Designing a minibinder against hydrogenase maturation protease

The starting design is a helical minibinder of 77 residues that sets its first two helices against the target, a bacterial hydrogenase maturation protease. All structures and effects described here come from computational prediction, and real binding may differ.

Target sequence: MLNNVKCLVYGYGNPGRQDDGLGVELALRIENDEYLSKYVDVDYNYQLNIEDALTISEYDLVIFADAALNIDKPYELTKIQPAHTITFTTHELSAESILALCQDLYNKKPESYILAIRGYEWEMGLPMTSKAKCNLDDAYTFLTEFIENHFSRCIAGKGI

Starting binder sequence: SAKRRLRKLLEVYEILYERRDPRINMSLDSMLRVAQNNDFDDPELKEELIEIAKESFRNVDETYERLRSVVRRIVAQ

Modelled complex:
């Protein structure tokens, strides 16, 4: 097996606002996982930033992890494509915009996904809700299997 | 780390400058946020970066080399 697939999990959000920390907590959990941390690089920040286009250009697989309020499932994984947003705020870059910048500036298009994890409360200075912690556990188990299956597909696709 | 972010930001900034790309303001904004929200080994360089980044929104051509110099000095420490 060639373990050449470079995988990044990028968690973002504000851990000081309860469930808005879900993406960051996912990333931190991977960073502390003795098994996954050997195969998966981690990054995290309060928000996505324009320099992340350079960061993701170095990877084959990118998982953006974020909290979501208005999803029905505990978590949801969505494959994304480059898209330029029509927003005027320089503080709220979307994952699709970072991927578009990566393609535009570095001629790279990592296979990219958003892992949205359902949160419930966003109050400053309060802890993550118990329900969000359960969703994080479920998303973590799913993501581990997803990454492992992706490595298997890459090996099978290369075969020879 | 903040230094690693600044190194990557400078590379993006340089590409956007060379292309005369208006998204350069996004890189300036990110530089300012990194400078304001982090400590560096030399607090005078931190303050210099903040001031040059603020000036750069109005005067990109006049500040270009000064901004690059300050960021490189911070990253090198």

On binder helix 1, R5 forms a salt bridge with target E51, and K8 hydrogen-bonds to target T55. Binder K8, L9, E11, V12, I15 and L16 cover a helical surface made of target I50, E51, L54, L105 and Y106. Binder R19 and R23 pair with target D104, which also lies near the like-charged binder D21. On helix 2, M26 rests against target I50 and L93, while binder D29, S30 and R33 hydrogen-bond to target H91, E51 and N49, respectively.

Each round makes replacements in the baseline, the best design so far, and is compared with it. Replacements always refer to binder residues.

Round 1. R33L replaces the helix 2 arginine that hydrogen-bonds to N49 in a target loop. Status of R33L: predicted affinity diminished versus the baseline. Leucine only grazes target Q47, and binder S30 loses its hydrogen bond to target E51. This polar loop probably suits a long hydrogen-bond donor better than a hydrocarbon side chain.

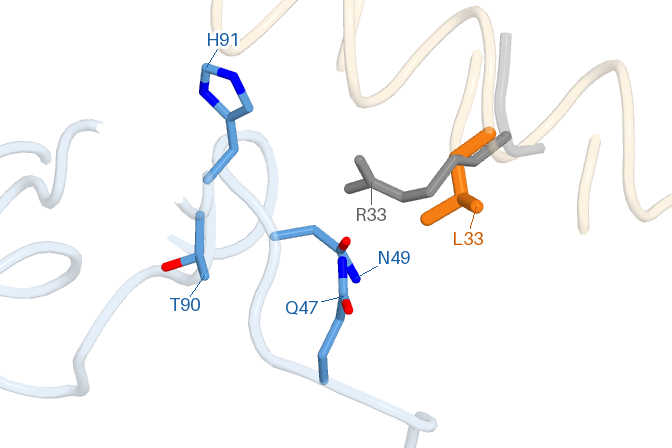
R33L is shown near target Q47, N49, T90 and H91, with the old side chain gray, the new one orange and target residues blue. The close-ups each come from a single predicted structure, whose polar contacts are dashed; a bond that most other predictions lack is treated as absent in the text.

Round 2. R5L+V12F+S30R+R33N changes the residues that meet target E51 (R5 and S30), I50 (V12) and N49 (R33). Binding is examined for this variant, and the predicted result is a large loss relative to the baseline. The model cannot place the binder reliably. Removing several polar links while adding bulk may be responsible, but the effects cannot be separated.

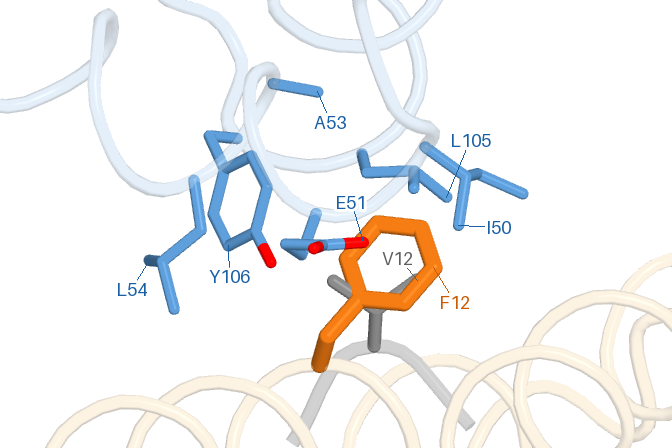
V12F is shown with target I50, E51, A53, L54, L105 and Y106.

Round 3. L9P puts proline into helix 1, where leucine lies against target E51. For predicted binding, L9P is inconsequential. Proline keeps that contact, and binder K8 and V12 now also touch target E51, although binder R5 loses its salt bridge to it. The added packing may offset the loss. Proline usually strains a helix, so this tolerance deserves caution.

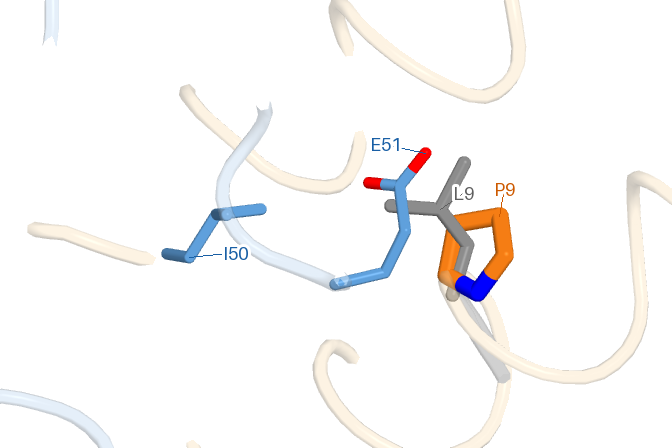
L9P is shown beside target I50 and E51.

Round 4. R5N replaces the helix 1 arginine paired with target E51. Status of R5N: predicted affinity sharply diminished versus the baseline. Asparagine, short and neutral, hardly reaches the glutamate. Since round 3 tolerates losing the salt bridge with arginine still present, its positive charge near this acidic surface may matter more than that one pairing.

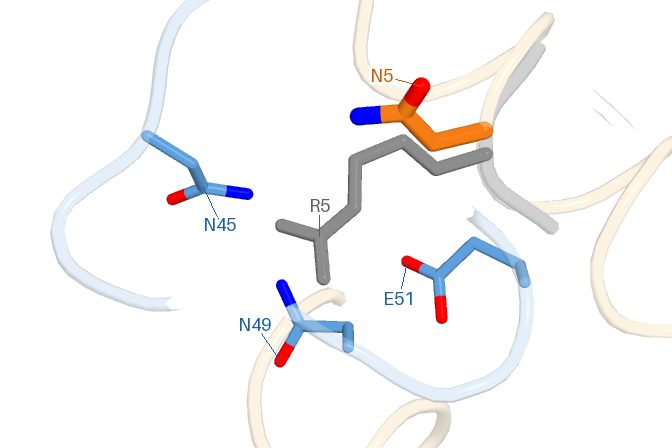
R5N is shown with target N45, N49 and E51.

Round 5. K8L+L9H+M26L+R33Q alters both contacting helices, where K8 meets target L54 and T55, L9 meets target E51, M26 meets target I50 and L93, and R33 meets target N49. Binding is examined, and the predicted result falls far below the baseline. No dependable binding arrangement emerges, so contacts cannot explain the loss or assign it to one replacement.

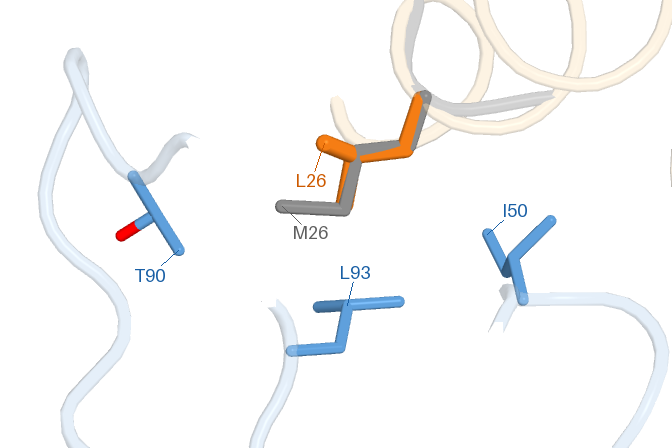
M26L is shown with target I50, T90 and L93.

Round 6. R5V+K8R+V12T+L16K runs along helix 1, through residues that touch target E51, L54 and T55, I50, and L105, in that order. For predicted binding, the set is very harmful. The binder's placement becomes uncertain. Plausible causes include losing R5 and putting polar groups against the target's hydrophobic patch.

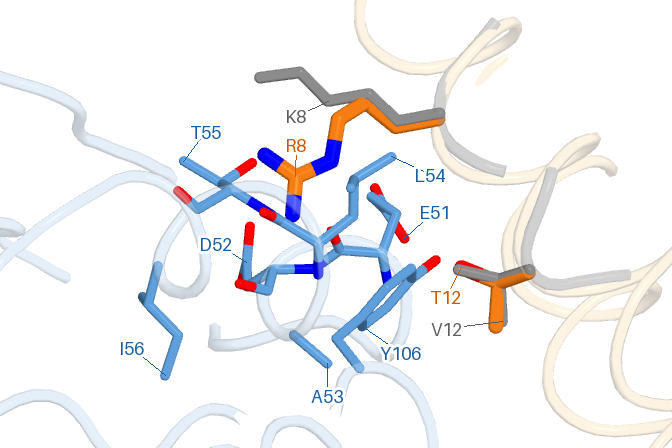
K8R and V12T are shown on the earlier design's pose, near target E51, L54, T55 and Y106.

Round 7. K54E reverses a charge on binder helix 3, at a position with no consistent target contact. Status of K54E: predicted affinity retained from the baseline. The glutamate also stays clear of the target, which probably explains the indifference. The baseline keeps lysine.

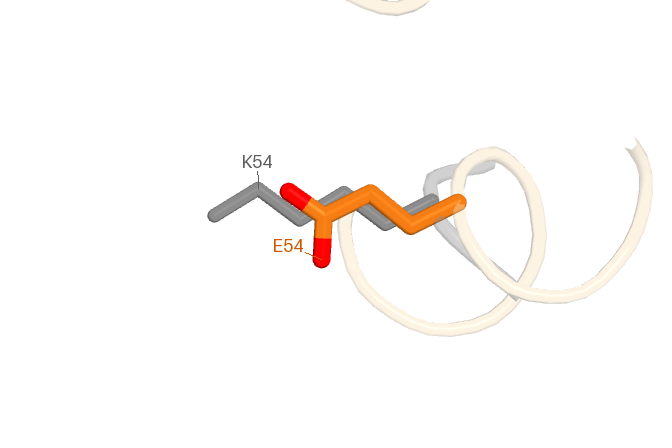
K54E is shown, with no target residue near enough to draw.

Round 8. R5D+L16Y+M26L+S27A changes the partners of target E51 (R5), L105 (L16), and I50 and L93 (M26), along with a serine that brushes target I50. Binding is examined, and the predicted result is a steep loss relative to the baseline. Y16 and A27 keep their predecessors' contacts, but L26 moves to target F88, and binder V12 shifts from target I50 to L105. D5 puts a negative charge beside target E51, making repulsion a likely contributor.

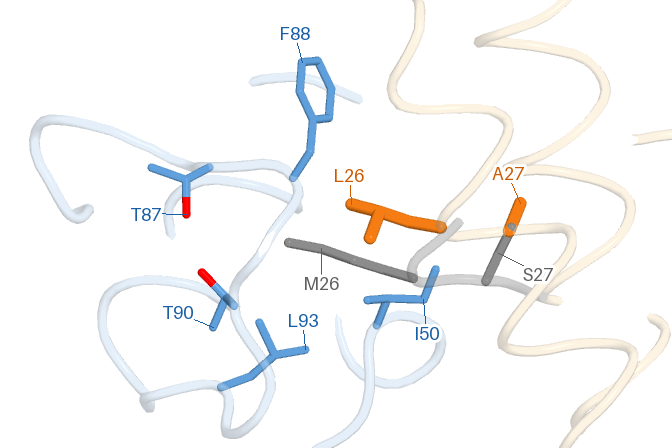
M26L and S27A are shown with target I50, T87, F88, T90 and L93.

Round 9. K8M+R19H+R23W+S27Y replaces both arginines paired with target D104, the lysine at target L54 and T55, and the serine near target I50. For predicted binding, the combination is severely harmful. The binder docks differently, with M8 near target P15, H19 at target P127, and W23 and Y27 around target E25. Losing the charge pairs may release it from the original site, and the new contacts evidently do not compensate.

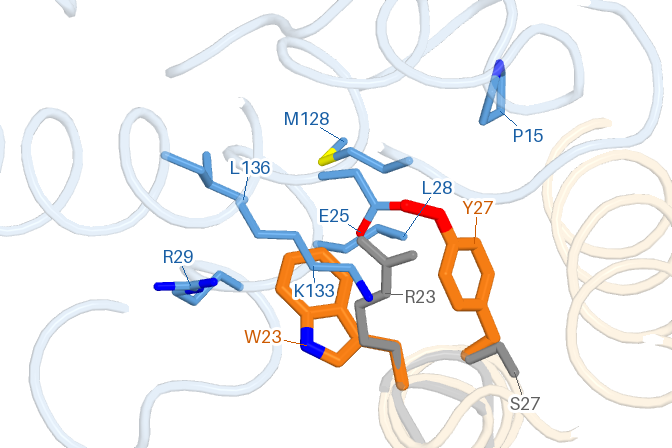
R23W and S27Y are shown with the old binder laid onto the new pose, near target E25, L28, M128, K133 and L136.

Round 10. R5M exchanges the arginine at target E51 for a long, uncharged side chain. Status of R5M: predicted affinity greatly diminished versus the baseline. Methionine makes no lasting contact with the target. Together with R5N, this suggests that neither length nor polarity alone can stand in for arginine's charged tip.

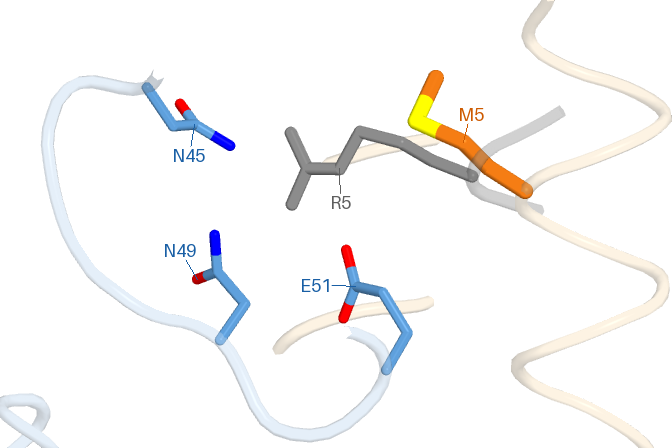
R5M is shown near target N45, N49 and E51.

Round 11. R4M+R5Y+K8M+E11D alters early helix 1, where R4 has no regular partner, R5 pairs with target E51, and K8 and E11 lie against target L54. Binding is examined, and the predicted result is a major loss relative to the baseline. The model finds no convincing placement. Stripping positive charge from beside an acidic surface is a plausible cause.

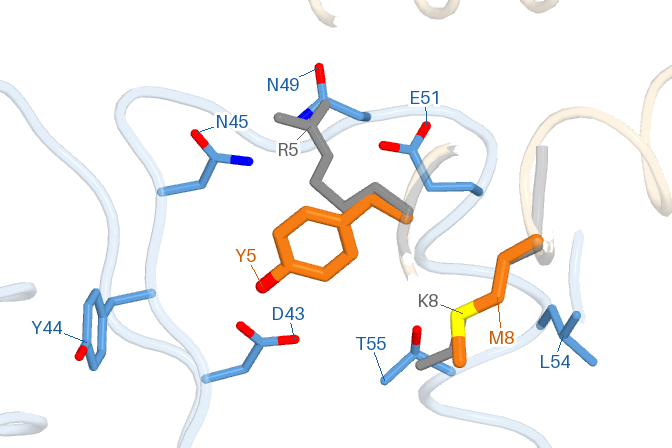
K8M and R5Y are shown on the earlier design's pose, with target D43, N45, E51, L54 and T55.

Round 12. L9W+R23Y+S30Y+R33Y brings aromatic rings to positions that contact target E51 (L9 and S30), L101 and D104 (R23), and N49 (R33). For predicted binding, the set is harmful. W9 covers target I50 and E51, Y23 hydrogen-bonds to target H84, and Y30 to target N49, while Y33 has no stable partner. Binder R5 gains contacts with target Y10, D43 and N45. These additions may not repay the lost salt bridge to target D104 and the separation of binder M26 from target I50.

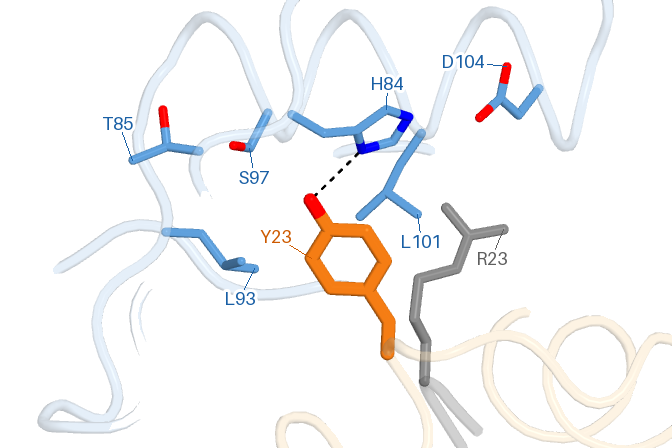
R23Y is shown with target H84, L93, L101 and D104.

Round 13. D41L removes an acidic side chain from a binder loop, at a position with no persistent target contact. Status of D41L: predicted affinity improved over the baseline. Leucine does not engage the target either, but binder R5 now hydrogen-bonds to target Y10, forms a salt bridge with target D43 and rests against target N45, all on strands. The effect appears indirect, perhaps through loop shape or reduced negative charge, and the contacts do not settle which. D41L joins the baseline.

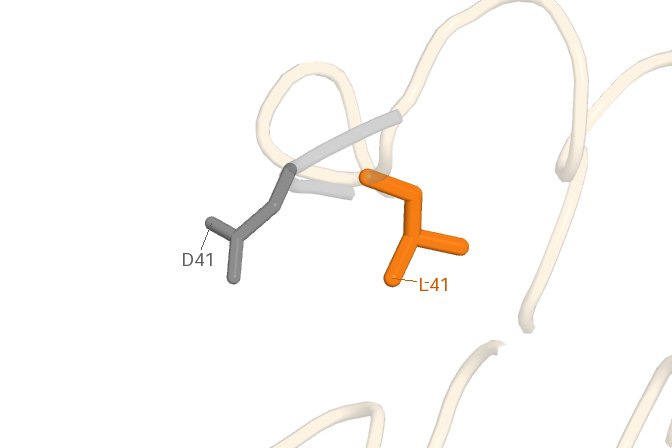
D41L is shown with the old binder laid onto the new pose and no target residue in drawing range.

Round 14. R5N+K8L+L9H+R33L replaces R5, now linked to target Y10, N45 and the acidic D43, E51 and D52. It also changes the partners of target L54 and T55 (K8), E51 (L9), and Q47 and N49 (R33). Binding is examined, and the predicted result is a heavy loss relative to the baseline. No trustworthy complex emerges. R5N and R33L each lower predicted affinity alone, so both probably contribute.

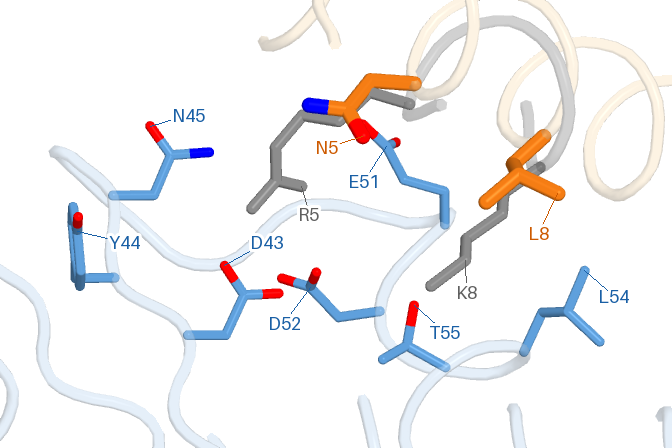
R5N and K8L are shown with target D43, N45, E51, D52, L54 and T55.

Round 15. K8Y+M26L+S27A+D39P changes the lysine at target L54 and T55, the methionine at target I50 and L93, the serine skimming target I50, and a loop aspartate without a steady partner. For predicted binding, the combination is beneficial. Y8 lies across target L54, T55 and E58 and hydrogen-bonds to that glutamate, a plausible fit for a ring tipped with a hydroxyl. L26 keeps target I50, A27 only brushes it, and P39 stays off the interface. Binder R5 adds a hydrogen bond to the backbone of target Y44, and binder V12 reaches target Y106. No replacement can take sole credit, and all four enter the baseline.

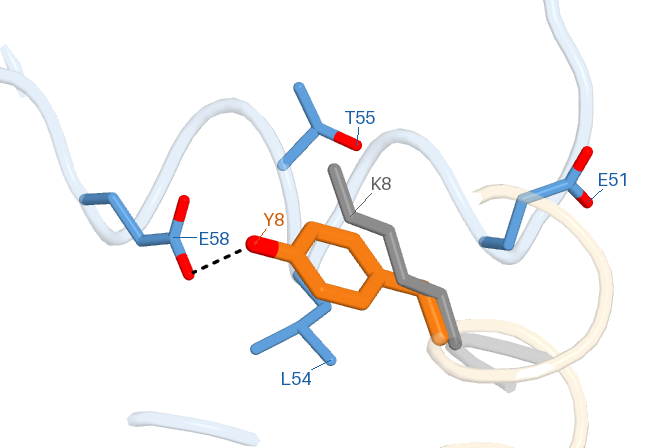
K8Y is shown with target E51, L54, T55 and E58.

Round 16. R4S+R5Y+L16F+L26M replaces R4, which now engages target D43 and T55, and R5, which lies amid target D43, E51 and D52. It also alters the partners of target L105 (L16) and I50 (L26). Status of this set: predicted affinity far below the baseline. The binder's position is unresolved. Removing both arginines from the acidic cluster is the likeliest explanation, though it is not isolated.

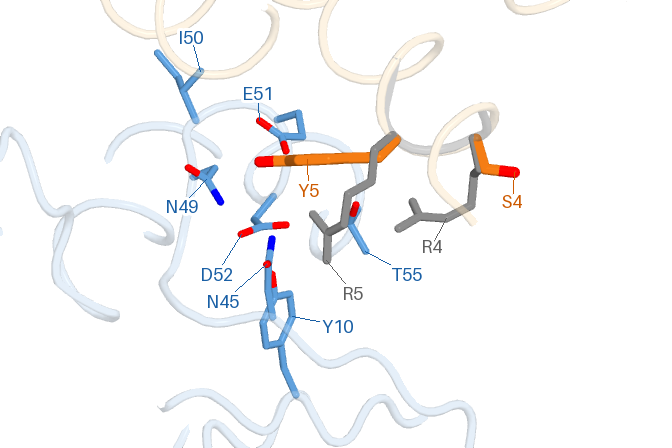
R5Y and R4S are shown on the earlier design's pose, near target Y10, N45, E51, D52 and T55.

Round 17. L26T replaces the helix 2 leucine resting against target I50. Binding is examined, and the predicted result is a loss relative to the baseline. Threonine still touches target I50, but binder R5 loses its bond to the backbone of target Y44, and binder S30 stops packing against target N49. A smaller, more polar residue probably seats the helix less well on this hydrophobic spot.

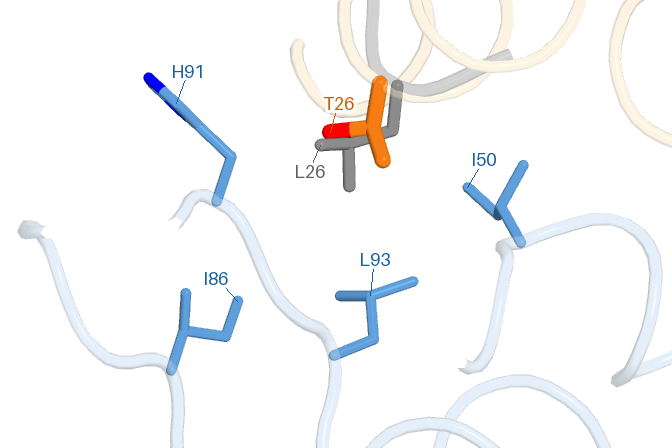
L26T is shown with target I50, I86, H91 and L93.

Round 18. E11N shortens and neutralizes a helix 1 residue lying against target L54. For predicted binding, E11N makes little difference. Asparagine keeps that contact and hydrogen-bonds to target Y106, while binder R5 loses its links to target Y10, D43 and Y44. The changes may cancel, and the baseline keeps glutamate.

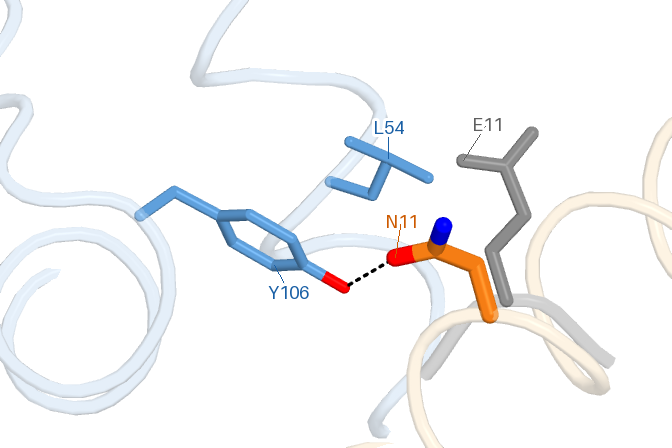
E11N is shown with target L54 and Y106.

Round 19. Q36R adds a positive charge on helix 2, where glutamine has no regular target contact. Status of Q36R: predicted affinity retained from the baseline. Arginine finds no partner either, suggesting that extra charge does little without an acidic group in reach. It is not carried forward.

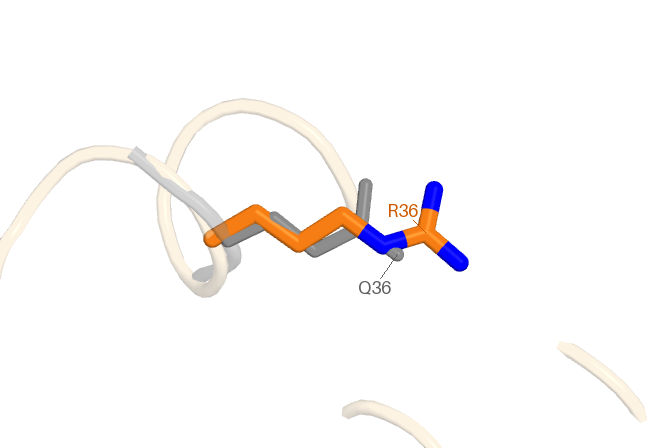
Q36R is shown, with no target residue close enough to appear.

The best design overall is the round 15 baseline, carrying K8Y+M26L+S27A+D39P+D41L. Its interface is modelled with confidence, and it is predicted to bind far better than the starting design.

Final binder sequence: SAKRRLRYLLEVYEILYERRDPRINLALDSMLRVAQNNPFLDPELKEELIEIAKESFRNVDETYERLRSVVRRIVAQ

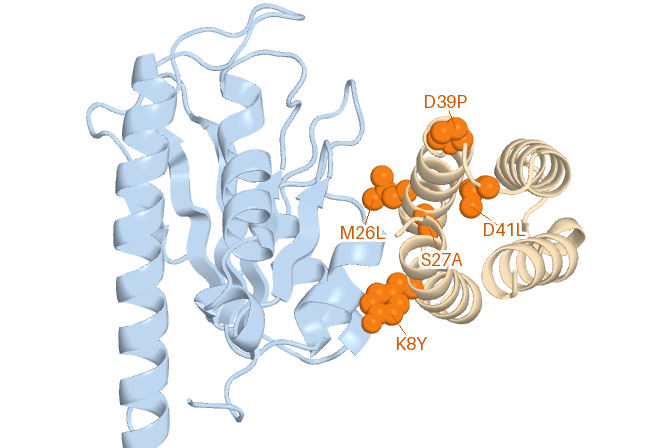
The whole final complex is shown with the target pale blue, the binder pale orange and the side chains that differ from the start as orange spheres.

For this target, the predictions favor a binder with arginine at position 5, facing the acidic target D43, E51 and D52, and R4 alongside it. Every variant lacking R5 is predicted to bind far worse. They also favor a substantial hydrophobic residue such as leucine at binder position 26, against target I50, and arginine at position 33, donating a hydrogen bond to target N49.

Other preferences are less certain because they rest on combined replacements. The best model has binder Y8 across target L54, T55 and E58, the nonpolar binder V12, I15 and L16 over target I50, L105 and Y106, and binder R19 and R23 at target D104. Binder positions 9, 11, 36 and 54 each tolerate the single replacement tried alone, and loop position 41 favors leucine over aspartate without touching the target.

The predictions argue against neutral or acidic residues at binder position 5, a small polar residue at 26, leucine at 33, and trading several salt bridges and hydrogen bonds at once for bulky side chains.